Engineer: Which surface does this nanobody cover on its target, a YgiT-type zinc finger domain-containing protein from Chloroflexota?

Analyst: A patch of strands, flanked by a helical stretch and loops. All structures and binding changes here come from computation, and none has been measured.

Engineer: The target sequence is: MKNCSFCQGAVESAHIEHVHRWQGRLYILRNVPVEVCNQCGEVYFTPQALKSMDAIVMGKEEPQEYREVPVYTL

The starting nanobody is: QVQLQESGGGLVQAGGSLRLSCAASGNSFSYYATGWYRQAPGKEREFVAAIGSSGRTKYADSVKGRFTISRDNAKNTVYLQMNSLKPEDTAVYYCASGHPVYWGQGTQVTVSS

This is the structural model for those sequences.
Amino acid sequence: MKNCSFCQGAVESAHIEHVHRWQGRLYILRNVPVEVCNQCGEVYFTPQALKSMDAIVMGKEEPQEYREVPVYTL
Amino acid sequence: QVQLQESGGGLVQAGGSLRLSCAASGNSFSYYATGWYRQAPGKEREFVAAIGSSGRTKYADSVKGRFTISRDNAKNTVYLQMNSLKPEDTAVYYCASGHPVYWGQGTQVTVSS
Repeated sequence: MKNCSFCQGAVESAHIEHVHRWQGRLYILRNVPVEVCNQCGEVYFTPQALKSMDAIVMGKEEPQEYREVPVYTL
Repeated sequence: QVQLQESGGGLVQAGGSLRLSCAASGNSFSYYATGWYRQAPGKEREFVAAIGSSGRTKYADSVKGRFTISRDNAKNTVYLQMNSLKPEDTAVYYCASGHPVYWGQGTQVTVSS
């Protein structure tokens, strides 16, 4: 059983939706394989997720859709 | 594959400071949960500090107030600033990602009296 670095709780597999930020761009990623601490909720991105994120930002994957994001100055 | 490379170790007098760096290959390092661990001769590897994917930090009691973990997303680098160093901080320091899954090669830190 894998232990969380923050609370020693069990780390369990899950899939999440994640907004990935890279070099000033945003990517909405669905079905991201992660491991989540069942005690404190810390999210650990899997090596597979990180590899996929790298491929996406390098333009090796075609997006399913695009969304506009409003930008504000305060 | 994530590859981690530590740097910044060396010899320093007690009371001094060092800054360790952990660089990663790849472009998504800002989302890694990354930690520092250390191993002194004849001892088991122990946790030093961690920074989570959200930026949340945790420190071992023995280093709280003296060590600071931080992340520079533009450089894909995690730092461990070590102040007020003591001889008992002497160890090989490893960075690791995940909880942890990938390990660096380690960098030697030696604190003389």

Numbering runs sequentially along each chain, without an antibody scheme. What does the start touch?

Analyst: Its placement is too uncertain to assign contacts, so it becomes the current lead without a known grip.

Engineer: Does the swap Y102R, in the binder's CDR3, gain or lose affinity against that lead?

Analyst: It loses predicted affinity. A charged side chain replaces an aromatic one, but neither design docks reliably, so the cause is unclear.

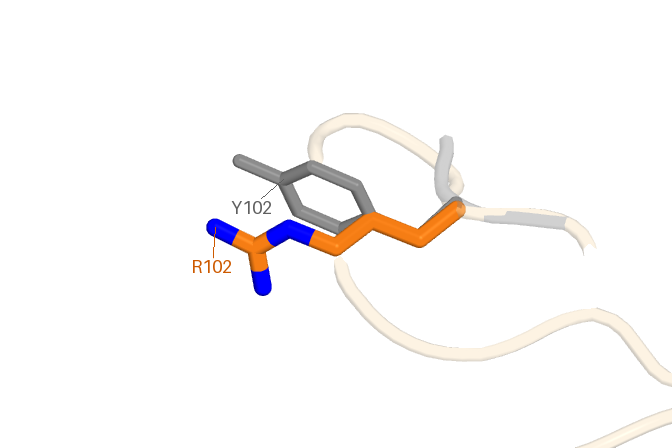
Y102R, with the old binder overlaid on the new pose, old side chain gray and new orange; target residues, blue elsewhere, are too distant to draw. Only one of the repeated predictions is pictured each time, with dashes for its possible hydrogen bonds; some don't hold up in repeat predictions, and the text doesn't count them.

Engineer: What does S53F, at a CDR2 serine with no known partners, do to affinity?

Analyst: It leaves predicted affinity about where it is. The added ring brings no dependable placement, and the serine stays.

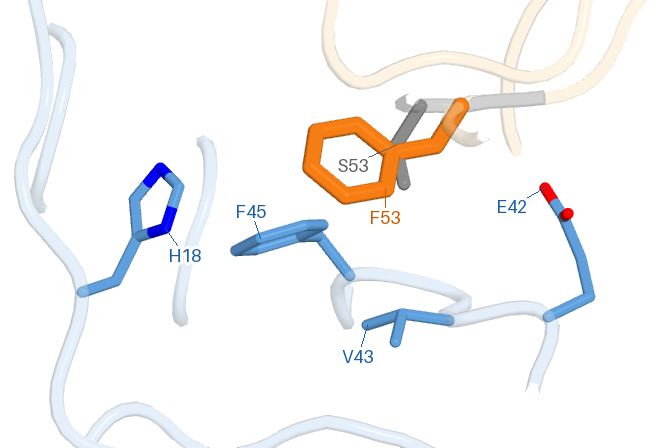
S53F with target H18, E42, V43 and F45.

Engineer: Would Y31F in CDR1, where contacts are also unknown, be a step backward?

Analyst: No, more like standing still in the predictions. The hydroxyl goes, and the docking remains unsettled.

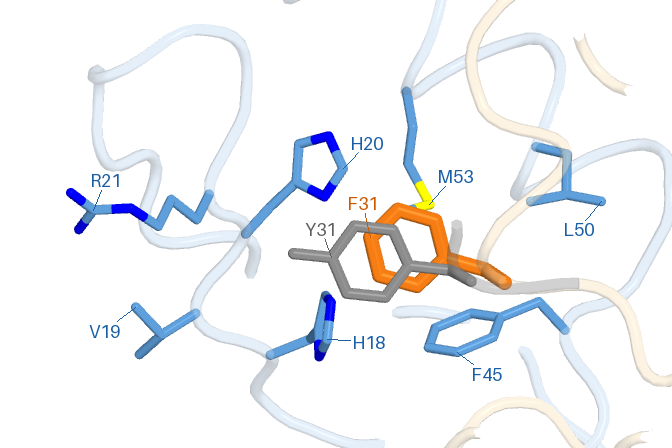
Y31F with target H18, H20, F45 and L50.

Engineer: Does Y31R, at that same tyrosine, gain or lose?

Analyst: Neither, as modelled. Without a trustworthy complex, these ties say little about what the position prefers.

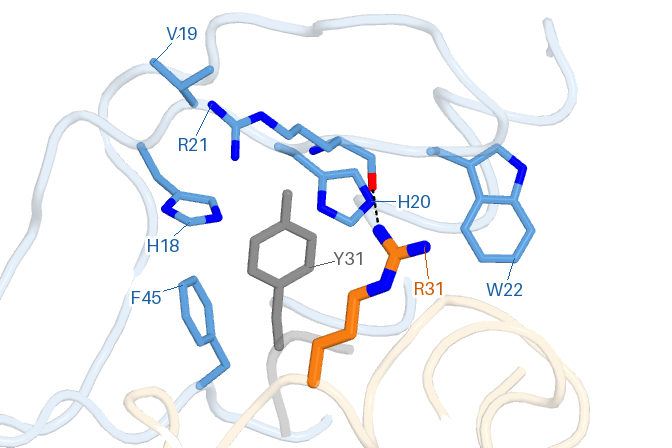
Y31R with target H18, H20, R21 and W22.

Engineer: Back at the binder's unplaced S53, what does S53M do?

Analyst: Computed affinity hardly moves. A flexible hydrophobic side chain settles the pose no more than the ring does.

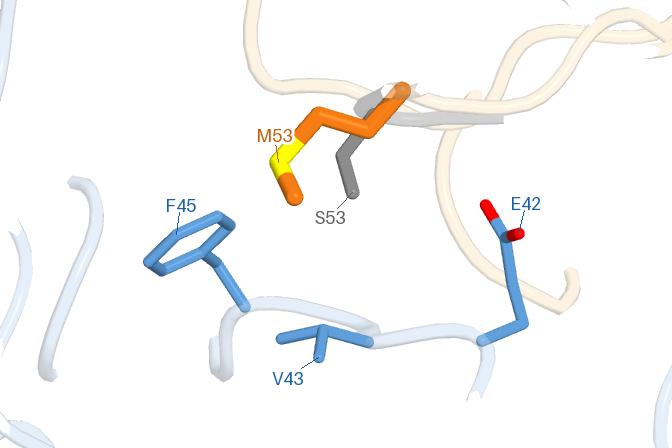
S53M with target E42, V43 and F45.

Engineer: The binder's S30, in CDR1, has no established partner either. Is S30N a setback?

Analyst: No, a predicted draw. One small polar residue replaces another, and the placement stays doubtful.

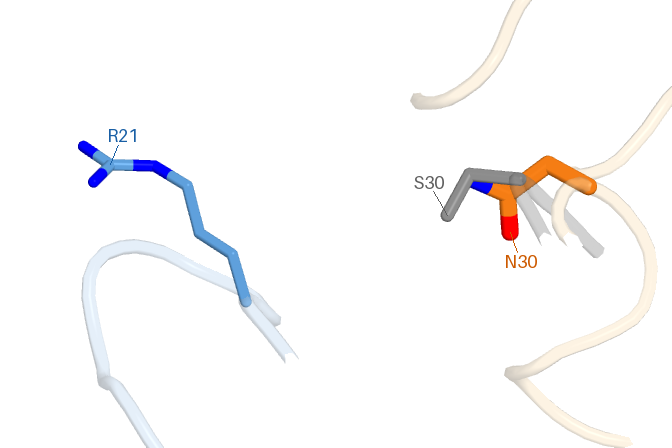
S30N with target R21.

Engineer: Take S30F with T57N and K58T in CDR2, all without assignable contacts. Gain or loss?

Analyst: A predicted loss. This variant also lacks a reliable pose, and no single swap can be blamed.

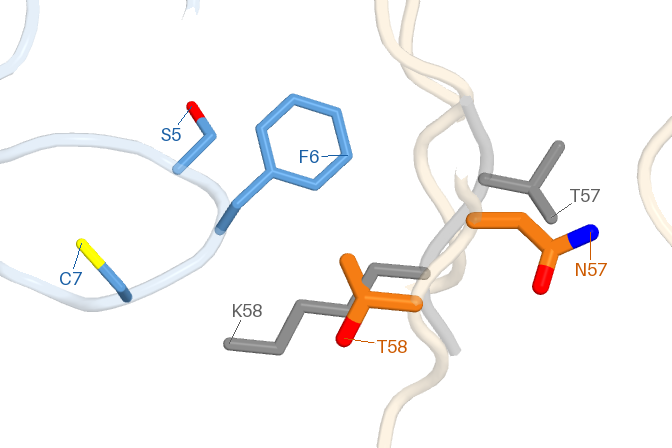
K58T and T57N with target S5, F6 and C7.

Engineer: How does G26N, at a CDR1 glycine with unknown contacts, affect affinity?

Analyst: It is expected to change little. The docking is still ambiguous, and the starting sequence remains the current lead.

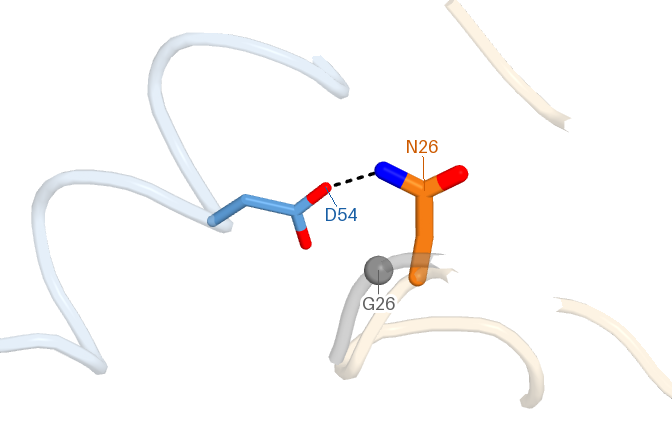
G26N with target D54.

Engineer: Would R56K, replacing an unplaced CDR2 arginine, be a step backward?

Analyst: No, a predicted step forward, and it becomes the current lead. The complex now has a credible pose, with the binder's K56 lying against target F6 and C40. Lysine keeps the positive charge, and its slimmer tip may fit this spot more easily.

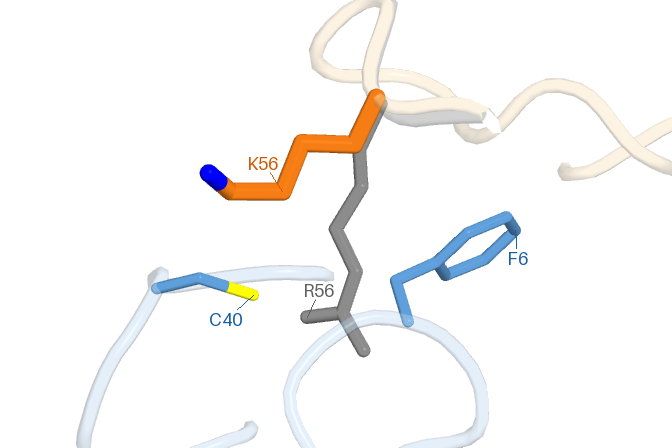
R56K with target F6 and C40, the old binder overlaid on the new pose.

Engineer: In this lead, A33 of CDR1 rests on target F6. Does A33Q gain or lose affinity?

Analyst: It gains a great deal in the predictions, and is carried forward. Q33 keeps the F6 contact, reaches target E42 and Y44, and hydrogen-bonds to E42 and the backbone of V43. Glutamine seems long enough to bring its amide to polar groups on the strand that alanine cannot engage.

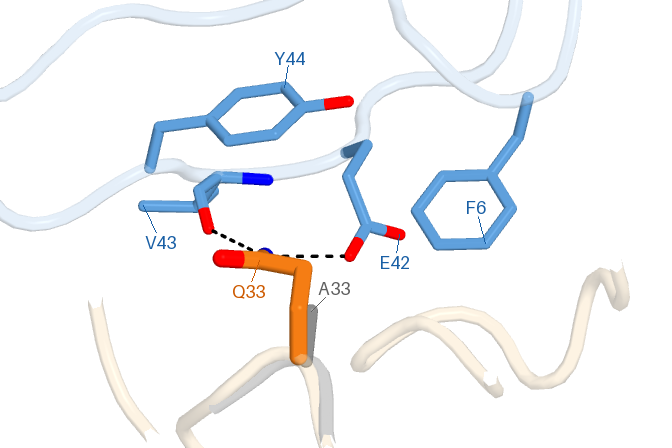
A33Q with target F6, E42, V43 and Y44.

Engineer: What does Q33N do, given those contacts with F6, E42, V43 and Y44?

Analyst: It sharply reduces predicted affinity, and the pose becomes uncertain again. Asparagine has the same amide on a chain one carbon shorter, which suggests that reach matters. Q33 stays.

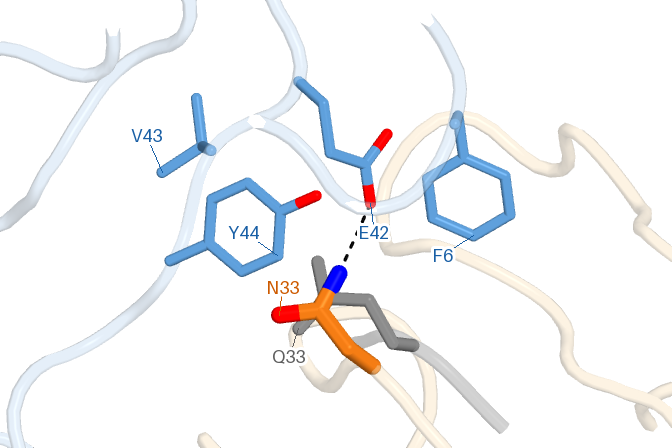
Q33N with target F6, E42, V43 and Y44.

Engineer: Consider S28D, V101I and Y102I together. In CDR1, S28 only grazes target R21. In CDR3, V101 sits against target P47 and L50, while Y102 touches L50 and hydrogen-bonds to D54. A step backward?

Analyst: Yes, modelled binding worsens. D28 forms a salt bridge with target R21, but neither isoleucine holds a lasting contact, and a backbone hydrogen bond between binder G26 and target Q23 disappears. Those losses may outweigh the new charge pair, though the swaps cannot be separated. The lead is unchanged.

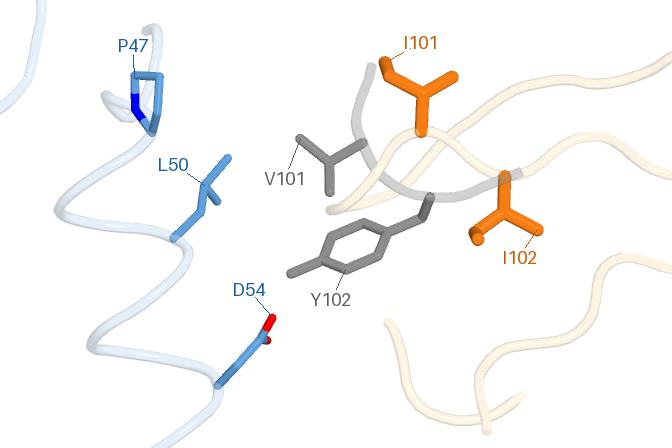
Y102I and V101I with target P47, L50 and D54.

Engineer: Now S53F with G98E and H99Y in CDR3. S53 hydrogen-bonds to target E42 through both backbone and side chain, G98 brushes L50, and H99 leans on P47. Gain or loss?

Analyst: A predicted gain, so all three enter the current lead. F53 keeps the backbone bond and covers target V43 and F45. E98 hydrogen-bonds to target S5. Y99 spreads over target M1, Y44, F45, T46 and P47, and hydrogen-bonds to E35.

The pose also shifts. The binder's Y31 gains hydrogen bonds to target H18 and H20 and contact with F45. Hydrogen bonds from binder G26 to target Q23, N27 to H20, and Y31 to the V19 backbone are lost. Burying more nonpolar surface under rings plausibly helps, but the credit belongs to the group: S53F alone makes no clear difference in the starting design.

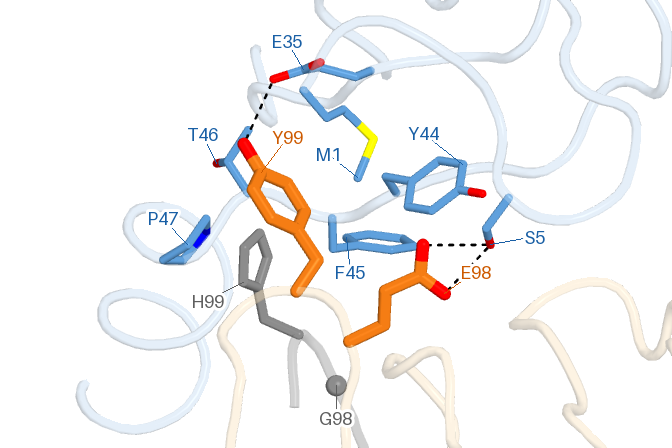
H99Y and G98E with target M1, S5, E35, Y44, F45, T46 and P47.

Engineer: The binder's G52, in CDR2, only skims target F6 and E42. What does G52S do to affinity?

Analyst: It reduces it greatly, as computed. S52 presses against both residues and hydrogen-bonds to E42, while binder K56 gains a salt bridge to E42. But Q33 loses its bonds to E42 and V43 and its contact with Y44, bonding to target S5 instead. Even a small side chain apparently crowds the glutamine out of place, so glycine stays.

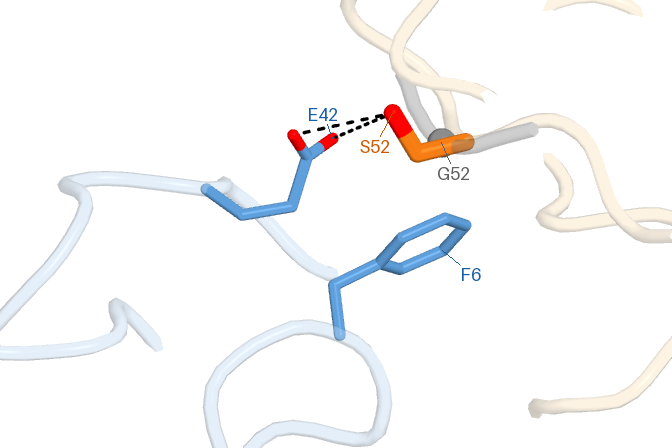
G52S with target F6 and E42.

Engineer: Would Y31F, G52R and E98K together be a step backward? Y31 bonds to target H18 and H20 and touches F45, L50 and M53. G52 lies lightly by F6 and E42, and E98 bonds to S5.

Analyst: Yes, predicted binding worsens drastically, and no dependable pose remains. The variant removes a bonding hydroxyl, reverses a charge and adds bulk where even serine fares badly. Any of these could contribute, and none is kept.

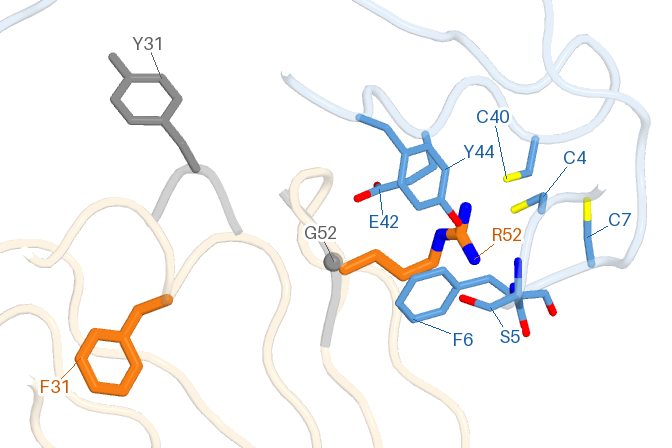
Y31F and G52R with target S5, F6, C40, E42 and Y44, the variant overlaid on the earlier pose.

Engineer: And G52I, S54G and K56P, all in CDR2? G52 is beside target F6 and E42, S54 bonds to E42 through backbone and side chain, and K56 rests on F6 and C40. Gain or loss?

Analyst: A large predicted loss, again with uncertain docking. Crowding at binder position 52 would fit the other swaps there, but losing the serine hydroxyl or constraining the loop with proline could matter too.

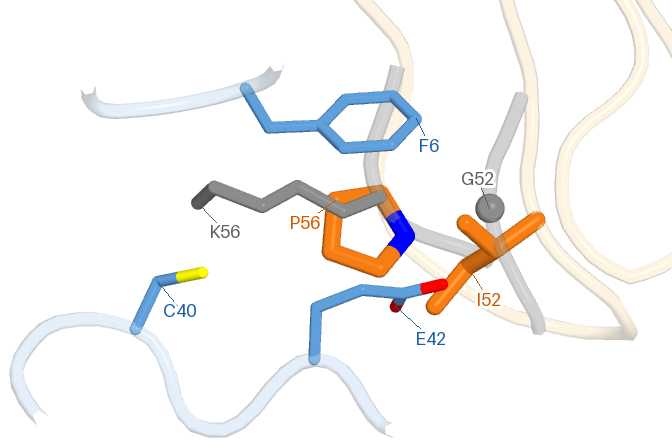
K56P and G52I with target F6, C40 and E42, the variant overlaid on the earlier pose.

Engineer: Which design comes out best overall?

Analyst: The one carrying R56K, A33Q, S53F, G98E and H99Y. It is predicted to bind far better than the start, with a confidently modelled interface.

Its sequence is: QVQLQESGGGLVQAGGSLRLSCAASGNSFSYYQTGWYRQAPGKEREFVAAIGFSGKTKYADSVKGRFTISRDNAKNTVYLQMNSLKPEDTAVYYCASEYPVYWGQGTQVTVSS

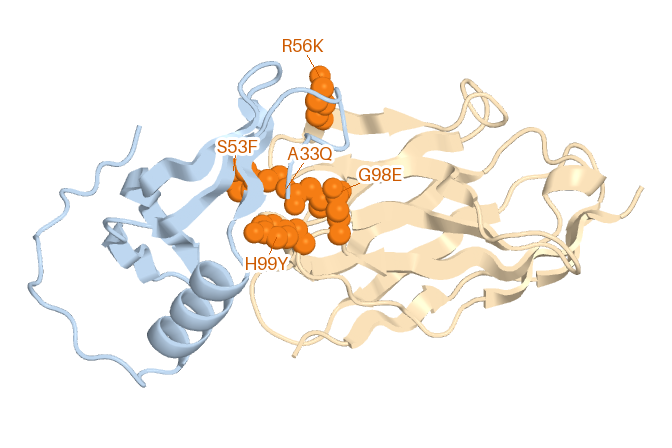
The whole final complex, target pale blue and binder pale orange, with side chains that differ from the start as orange spheres.

Engineer: So what does this target want from a binder?

Analyst: The predictions favor a close fit around target F6 and the strand from E42 to F45. The clearest single-swap evidence supports glutamine at binder position 33 to reach that strand, glycine at 52 to leave room, and lysine at 56 against F6 and C40. The backbone at binder 53 and serine at 54 also bond to E42, while A50 and K58 help enclose F6.

Favored as a group are aromatic rings at binder 53 and 99, over the target's V43 to P47 stretch, and glutamate at 98 near S5. Toward the helical side, binder Y31 bonds to the target's H18 and H20, Y32 covers L50, P100 meets P47, and N27 engages W22 and D54, though those roles rest mainly on the modelled structure.

The predictions argue against shortening Q33, adding a side chain at binder 52, or trusting a new salt bridge or hydrogen bond that comes at the cost of established contacts.